# Nanobody mutations against a carbohydrate-binding module family 20 domain-containing protein from Kitasatospora cineracea

Target sequence: MSSAPRRGDTAAAGTISPIDERWNVSDGAPAAAAFHATATTAYGQNPYLAGNLAELGGWDPAKAVPLTTGSGSYPVWSAGLQLPAGTPIAYEYLLKNPDGTVIWESGDNRTATTPPTGTFTADDTWR

Starting nanobody, numbered sequentially like the target: QVQLQESGGGLVQAGGSLRLSCTTSGLTLSYYVASWFRQAPGEEREFVGAISTSGGITDYADSVKGRFTISRDNAKNTFYLQMNSLKTEDTAVYYCAANLDFRRARSEKGAYWGQGTQVTVSS

Predicted starting complex, target first:
Amino acid sequence: MSSAPRRGDTAAAGTISPIDERWNVSDGAPAAAAFHATATTAYGQNPYLAGNLAELGGWDPAKAVPLTTGSGSYPVWSAGLQLPAGTPIAYEYLLKNPDGTVIWESGDNRTATTPPTGTFTADDTWR
Amino acid sequence: QVQLQESGGGLVQAGGSLRLSCTTSGLTLSYYVASWFRQAPGEEREFVGAISTSGGITDYADSVKGRFTISRDNAKNTFYLQMNSLKTEDTAVYYCAANLDFRRARSEKGAYWGQGTQVTVSS
């Protein structure tokens, strides 16, 4: 791509598929990313994913990606998103309490490089 | 090749102002936390401040809070340190750094570093 990425830009005119613009070319295409975090939570606590990339909120807890779970999946919390391919990332999980305070997981941040093609998957446990 | 290069250092009178720039190449600056450190002669290098990848969050050492401001221009792969109300204690070699981890930006781990620029504050 000689200019700005097409992902999330102006949608192609005419009959636009609900699938985003990635149908055009995979070169420079974002990688699908699936994050799974095992965490037991107290009543009213909700886990989030934060990291360096804009898609991960740029380390701002207010912009962190919410994780979700269901009765059949708890205590595994998940988020799916699109990240730039072939890109180094740093990320951590946090919990938001009902009173608005934030608890970050312990330890150094987690690091990975998104694949040049295909899906990035993280299977993590709250520390 | 990742390179960071500081500029804008020099001699300034106490109470004055100075603006440092860090020009980066070989990386996509918008993926990185940008930070400044300094080292006075005979002292350990100390954290000055950091700005998040998007620019929305900053962290400053207590000794510079309220006087120094970090900013970034990701389109130019450049970030800055505006130093106001300078004191002789601010005399040091100033280093710019880039890493992925804002929460541990005070640590020197995992950063790319510039070569340093001298700031001298005279009384």

All structures and effects described here came from computation, and none was measured in an experiment.

## Candidate 1: V33F

V33F, in the nanobody's CDR1, was predicted to weaken binding severely. V33 had only grazed target W59, and with phenylalanine there the complex could not be modelled reliably. A rigid aromatic ring may have needed more room than this site offered. The starting design remained the running best.

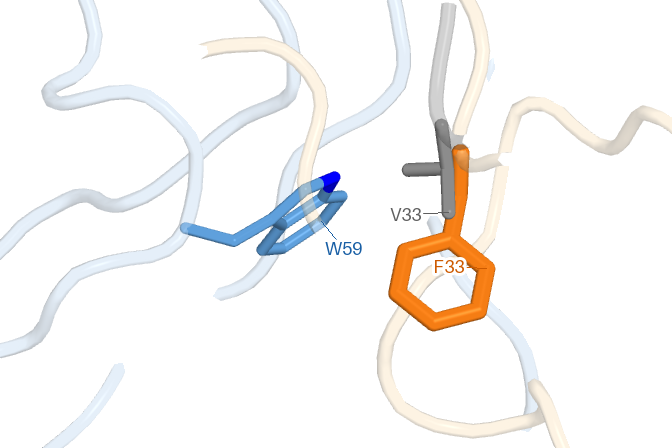
V33F beside target W59, with the old side chain in gray, the new one in orange and target residues in blue. Here and below, any dashes link polar atoms that lie close in one sampled model; the text counts only contacts that most of the models share.

## Candidate 2: I57S/D101S

I57S/D101S left predicted affinity about the same and was not kept. In CDR2, serine gave up the contact of I57 with target D60. In CDR3, S101 hydrogen-bonded to target N109, which D101 had rested against, while binder R104 lost its packing against target D108. The mutations may have offset each other, or each may have mattered little.

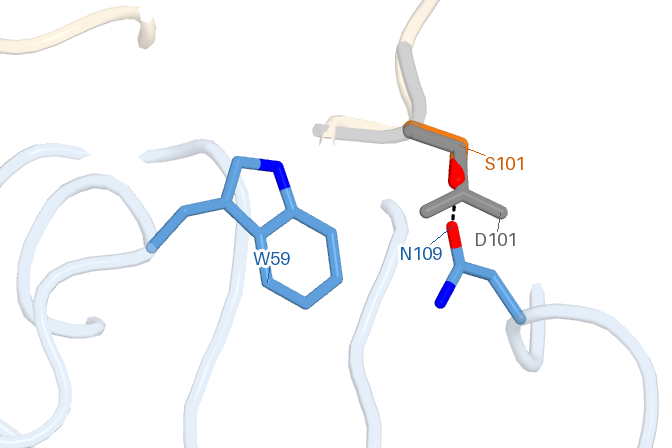
D101S with target W59 and N109.

## Candidate 3: D101E

D101E made no appreciable difference to the score, so the running best stood. The longer acid still lay against target N109, but the nanobody shifted. Binder S54 gained packing and hydrogen bonds with target G58, while binder R104 lost its salt bridge to target E92 and its hydrogen bond to the backbone of target G107. Gains at CDR2 apparently balanced losses at CDR3.

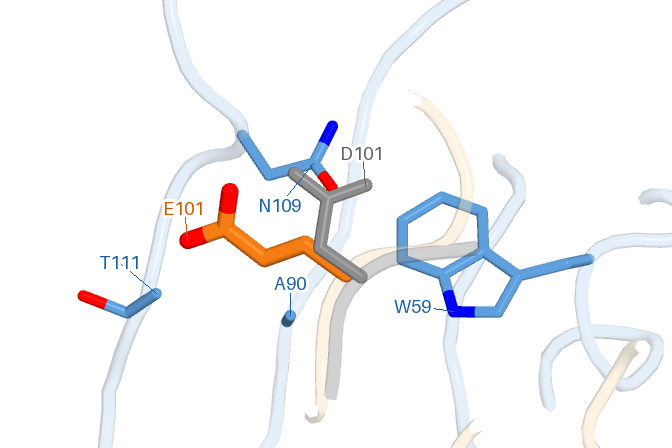
D101E with target W59, A90, N109 and T111.

## Candidate 4: L100M/D101F/F102L

L100M/D101F/F102L, three neighbouring CDR3 mutations, brought a large predicted loss. L100 had packed against target A90 and made a backbone hydrogen bond to target W59; M100 lay against target P88 and I89 instead. F101 reached target T111 and bonded through its backbone to target N109, while L102 only brushed the W59 side chain that F102 had packed against.

Binder R104 also lost interactions with target E92, G107 and D108. The new hydrophobic contacts seemed a poor exchange for the loop's original arrangement, though no single mutation could be blamed.

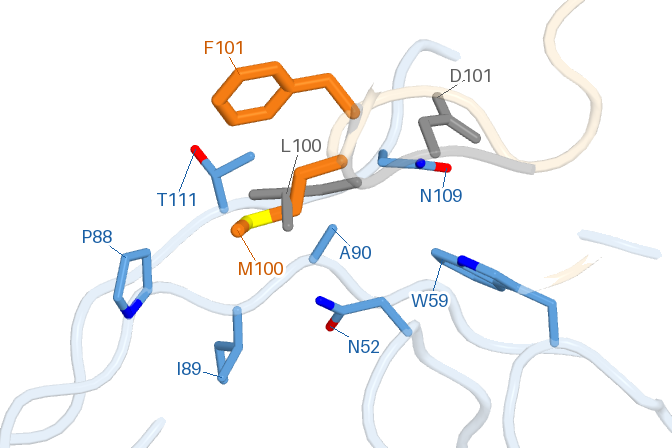
L100M and D101F with target N52, W59, P88, I89, A90, N109 and T111.

## Candidate 5: F102L

F102L alone was inferior to the running best by the score. Leucine still packed against target W59, so the contact partner did not explain the drop. A flat phenyl ring may complement tryptophan better than a smaller, branched side chain does. F102 was retained.

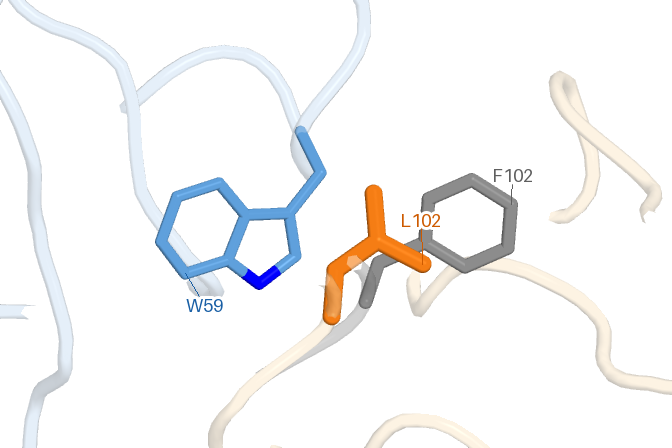
F102L with target W59.

## Candidate 6: Y31T/T53N/L100Y

With Y31T/T53N/L100Y, one mutation in each CDR, predicted affinity was far lower and no dependable binding position emerged. Y31 had packed against target L53 and T87, both Y31 and T53 had hydrogen-bonded to target N52, and L100 had engaged target W59 and A90. Altering all three anchors at once left their separate effects unresolved, and the set was dropped.

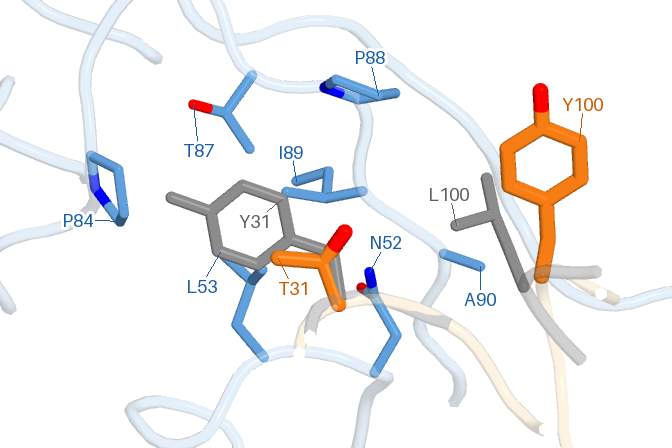
L100Y and Y31T, laid onto the earlier design's pose, with target N52, L53, P84, T87, P88, I89 and A90.

## Candidate 7: Y31M

Y31M was predicted to weaken binding greatly. Methionine preserved the backbone hydrogen bond to target N52 and the packing against target L53 and T87, and even added target P88, although the nanobody moved. These contacts did not account for the loss. Possibly the site favored a side chain with a hydrogen-bonding tip, so Y31 stayed for now.

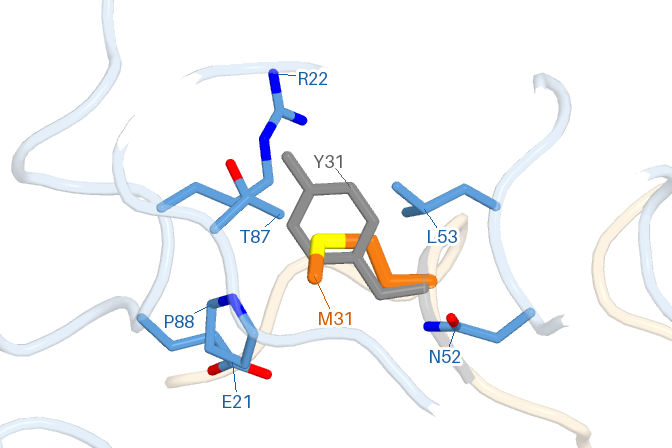
Y31M, with the old binder laid onto the new pose, near target E21, R22, N52, L53, T87 and P88.

## Candidate 8: N99S

N99S, in CDR3, gave a predicted gain and became the running best. Neither asparagine nor serine made lasting contact with the target, but nearby binder D101 acquired a hydrogen bond to target N109. The benefit was probably indirect, with the smaller residue letting the loop settle differently.

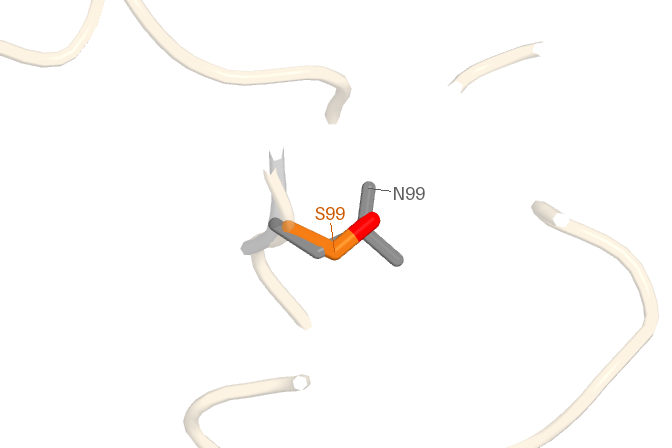
N99S, with no target residue close enough to be drawn.

## Candidate 9: S99G/Y112R

S99G/Y112R scored about level with the running best and was not adopted. Both CDR3 positions lacked persistent target contacts before and after mutation. Elsewhere, binder L100 gained packing against target P88, and binder T53 lost a hydrogen bond to the backbone of target G58, changes that may have cancelled out.

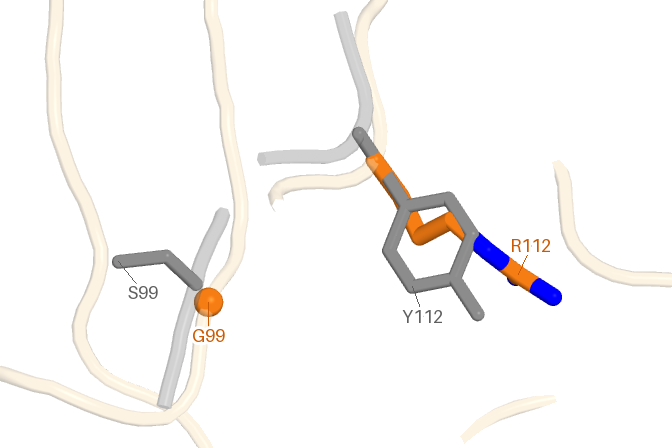
Y112R and S99G, with no target residue close enough to be drawn.

## Candidate 10: Y31R/S54Q/Y112R

Y31R/S54Q/Y112R was predicted to strengthen binding, and all three mutations joined N99S in the running best. R31 kept the backbone hydrogen bond to target N52 and the packing against target L53 and T87, then added target P84 and a hydrogen bond to T87. In CDR2, Q54 lay against target A54, whereas S54 had only skimmed target G58. R112 made no stable contact. The nanobody shifted, and binder T53 lost its hydrogen bond to the G58 backbone.

Like tyrosine, and unlike methionine, arginine combines a packing surface with a hydrogen-bond donor, which may suit this partly polar patch. The gain nevertheless belonged to the set as a whole.

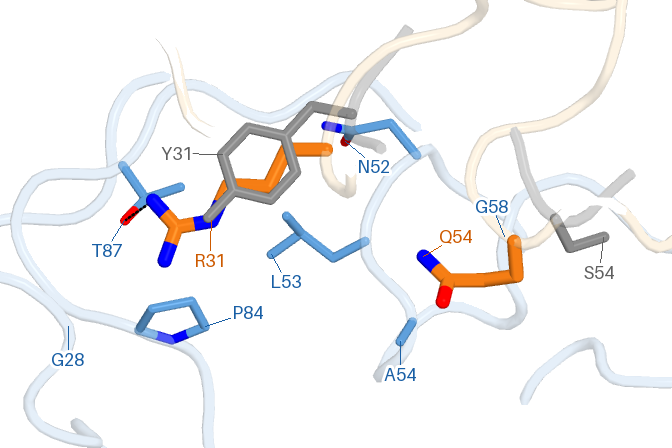
Y31R and S54Q with target G28, N52, L53, A54, G58, P84 and T87.

## Candidate 11: V33I/L100Q/R104N

V33I/L100Q/R104N was far inferior by the score, and the nanobody could not be placed with confidence. The mutations enlarged the residue beside target W59, made the hydrophobic position 100 polar, and removed the arginine that had formed salt bridges with target E92 and D108. Any of these could have contributed, and none was kept.

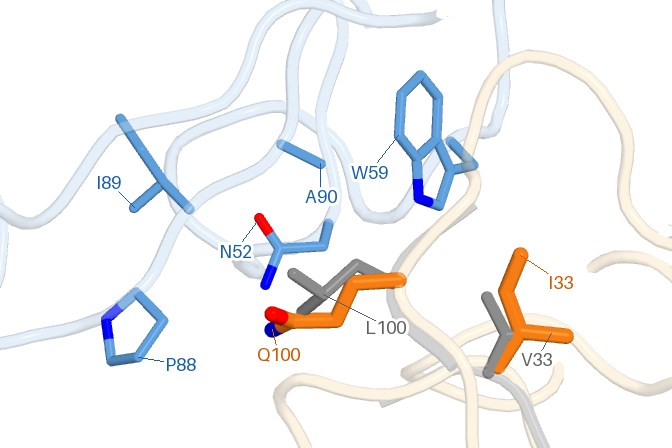
L100Q and V33I, laid onto the earlier design's pose, with target N52, W59, P88, I89 and A90.

## Candidate 12: Y32R/I57L

Y32R/I57L produced a large predicted loss and was discarded. In CDR1, Y32 had lightly touched target P88, and R32 packed against target W23 instead. L57 rested on target D60 just as I57 had. The contacts offered no clear explanation, although either mutation might have disturbed the shape of its loop.

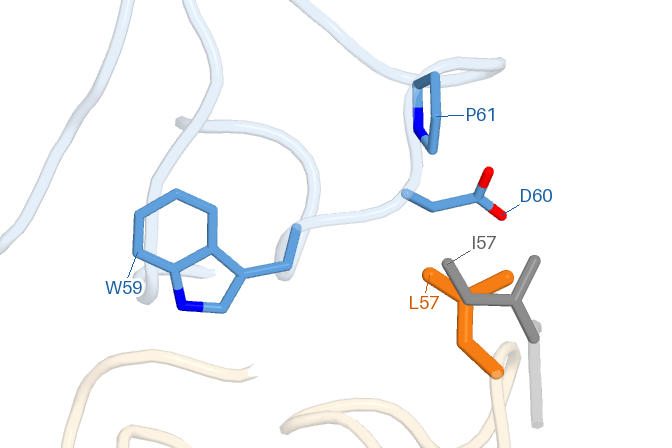
I57L with target W59, D60 and P61.

## Candidate 13: Y32N/I57N/F102H

For Y32N/I57N/F102H, predicted affinity was much lower, and the modelled complex was uncertain. The original side chains had lain near target P88, against target D60 and against target W59, respectively. All three replacements were more polar, so lost hydrophobic surface was a plausible cause. The running best was unchanged.

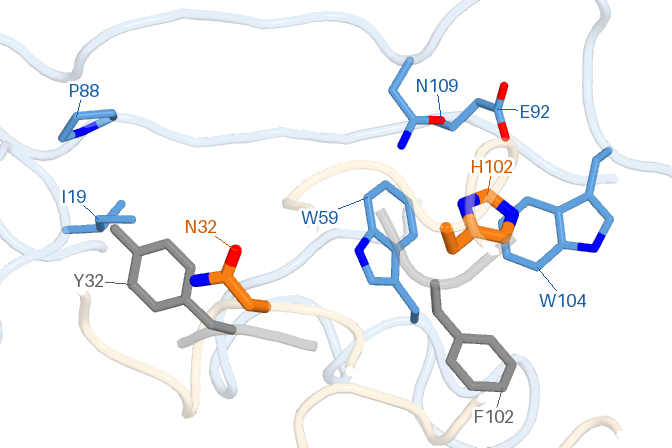
F102H and Y32N with target I19, W59, P88, E92, W104 and N109.

## Candidate 14: D101S

D101S on its own was neutral by the score and was not carried forward. The nanobody shifted, and serine hydrogen-bonded to target N109 where aspartate had packed against it. Together with the D101E result, this suggested that the position accepted several polar side chains and did not require a negative charge.

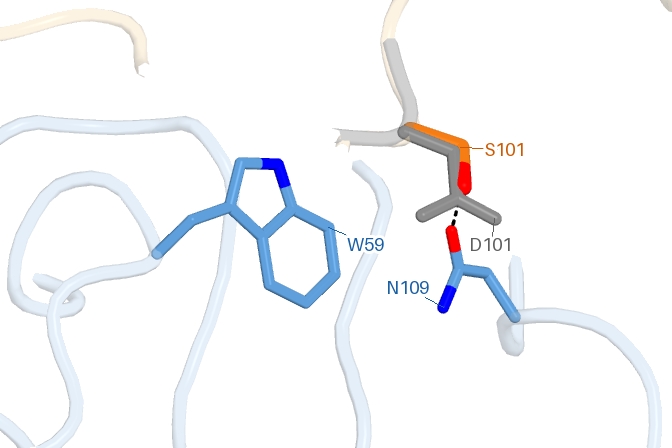
D101S with target W59 and N109.

## Candidate 15: T53V

T53V was predicted to weaken binding sharply, leaving no trustworthy model of the complex. T53 had packed against target N52 and hydrogen-bonded to its backbone. Valine has nearly the same shape as threonine but carries a methyl in place of the hydroxyl, so this single mutation pointed to the hydrogen bond as an important anchor. T53 was retained.

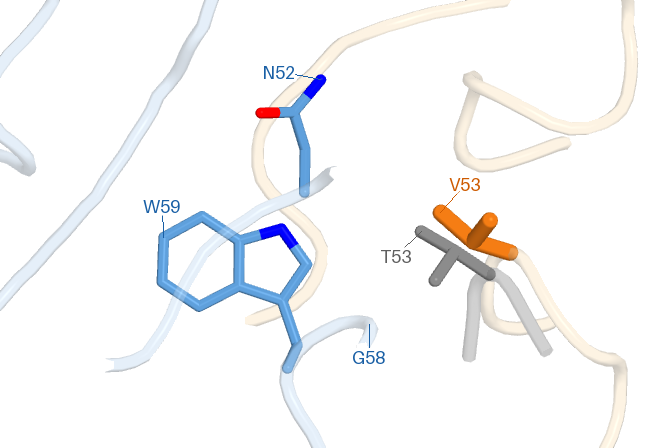
T53V with target N52, G58 and W59.

## Candidate 16: S99G/A105V

S99G/A105V was superior by the score and became the running best. G99 only just reached target W23, and CDR3 position 105 had no lasting target contact as either alanine or valine. The nanobody repositioned, and binder D101 gained packing against target W59. Binder R103 exchanged its salt bridge with target E92 for one with target D108 and left target W104, while binder R104 also lost its bridge to E92.

Flexible glycine and branched valine may have reshaped the loop. S99G had brought no gain alongside Y112R, but that was in a different background, so the improvement could not be assigned to A105V alone.

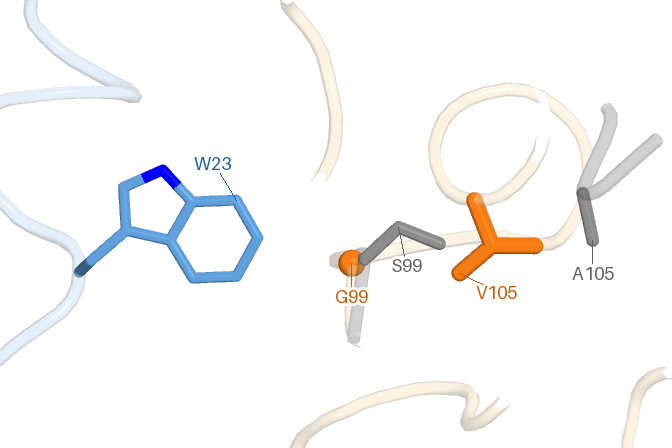
S99G and A105V, with the old binder laid onto the new pose, near target W23.

## Candidate 17: I57S

I57S alone gave a predicted loss and was not kept. The packing of I57 against target D60 disappeared, and in the shifted complex serine made only glancing contact with target S3, A4 and W59. Isoleucine's bulk probably helped here, although the same mutation had been tolerated with D101S in the starting design, so its value seemed to depend on context.

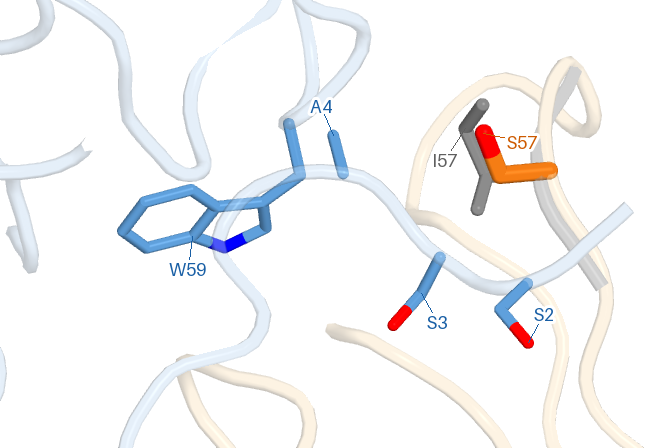
I57S, with the old binder laid onto the new pose, near target S2, S3, A4 and W59.

## Candidate 18: G26L/G110E/R112I

G26L/G110E/R112I left predicted binding essentially unchanged, and the running best stood. G26 in CDR1 and G110 in CDR3 had been in marginal contact with target W23, and R112 had come to pack against it. None of the replacements held a target contact, and binder V2 and Y32 also left W23 as the nanobody moved.

Binder R104 gained a salt bridge with target D108, while binder D101 came unfavorably close to that same negative charge. The level outcome suggested that the W23 contacts were dispensable or replaceable.

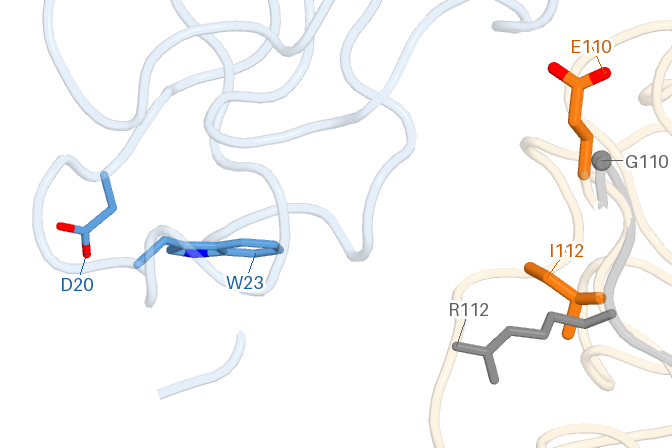
R112I and G110E with target D20 and W23.

## Final design

The best design overall was candidate 16, which differed from the start by Y31R/S54Q/N99G/A105V/Y112R. Its predicted affinity was far higher than that of the starting nanobody, and its interface was modelled with confidence.

Final sequence: QVQLQESGGGLVQAGGSLRLSCTTSGLTLSRYVASWFRQAPGEEREFVGAISTQGGITDYADSVKGRFTISRDNAKNTFYLQMNSLKTEDTAVYYCAAGLDFRRVRSEKGARWGQGTQVTVSS

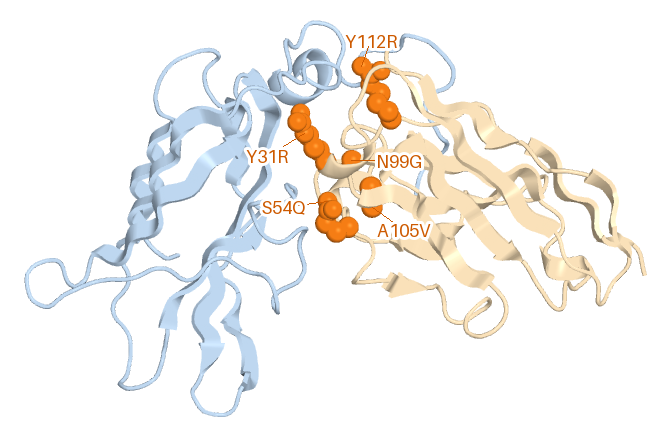
The whole final complex, with the target in pale blue, the binder in pale orange and side chains that differ from the start as orange spheres.

## What the predictions favor against this target

Around target N52, the predictions favored a hydroxyl at binder position 53 and a long side chain with a polar tip at position 31, where R31 covered target L53, P84 and T87. Binder Q54 extended this patch to target A54.

Hydrophobic side chains were favored at binder I57, against target D60, and at L100, which packed against target I19 and A90 and bonded through its backbone to target W59. Phenylalanine outscored leucine at position 102, although it had no steady contact in the final model. Position 101 accepted aspartate, glutamate or serine beside target N109.

CDR3 arginines complemented the acidic target residues E92 and D108, with binder R103 bridging to D108 in the final design. A small residue at position 99 appeared to help indirectly. Binder V2, Y32 and R112 packed against target W23, but losing those contacts carried no clear predicted cost.

The predictions argued against phenylalanine at binder position 33, valine at 53, methionine at 31, leucine at 102 and, in the final background, serine at 57. Every candidate that replaced Y32 or L100 also scored far worse, though each carried other mutations as well.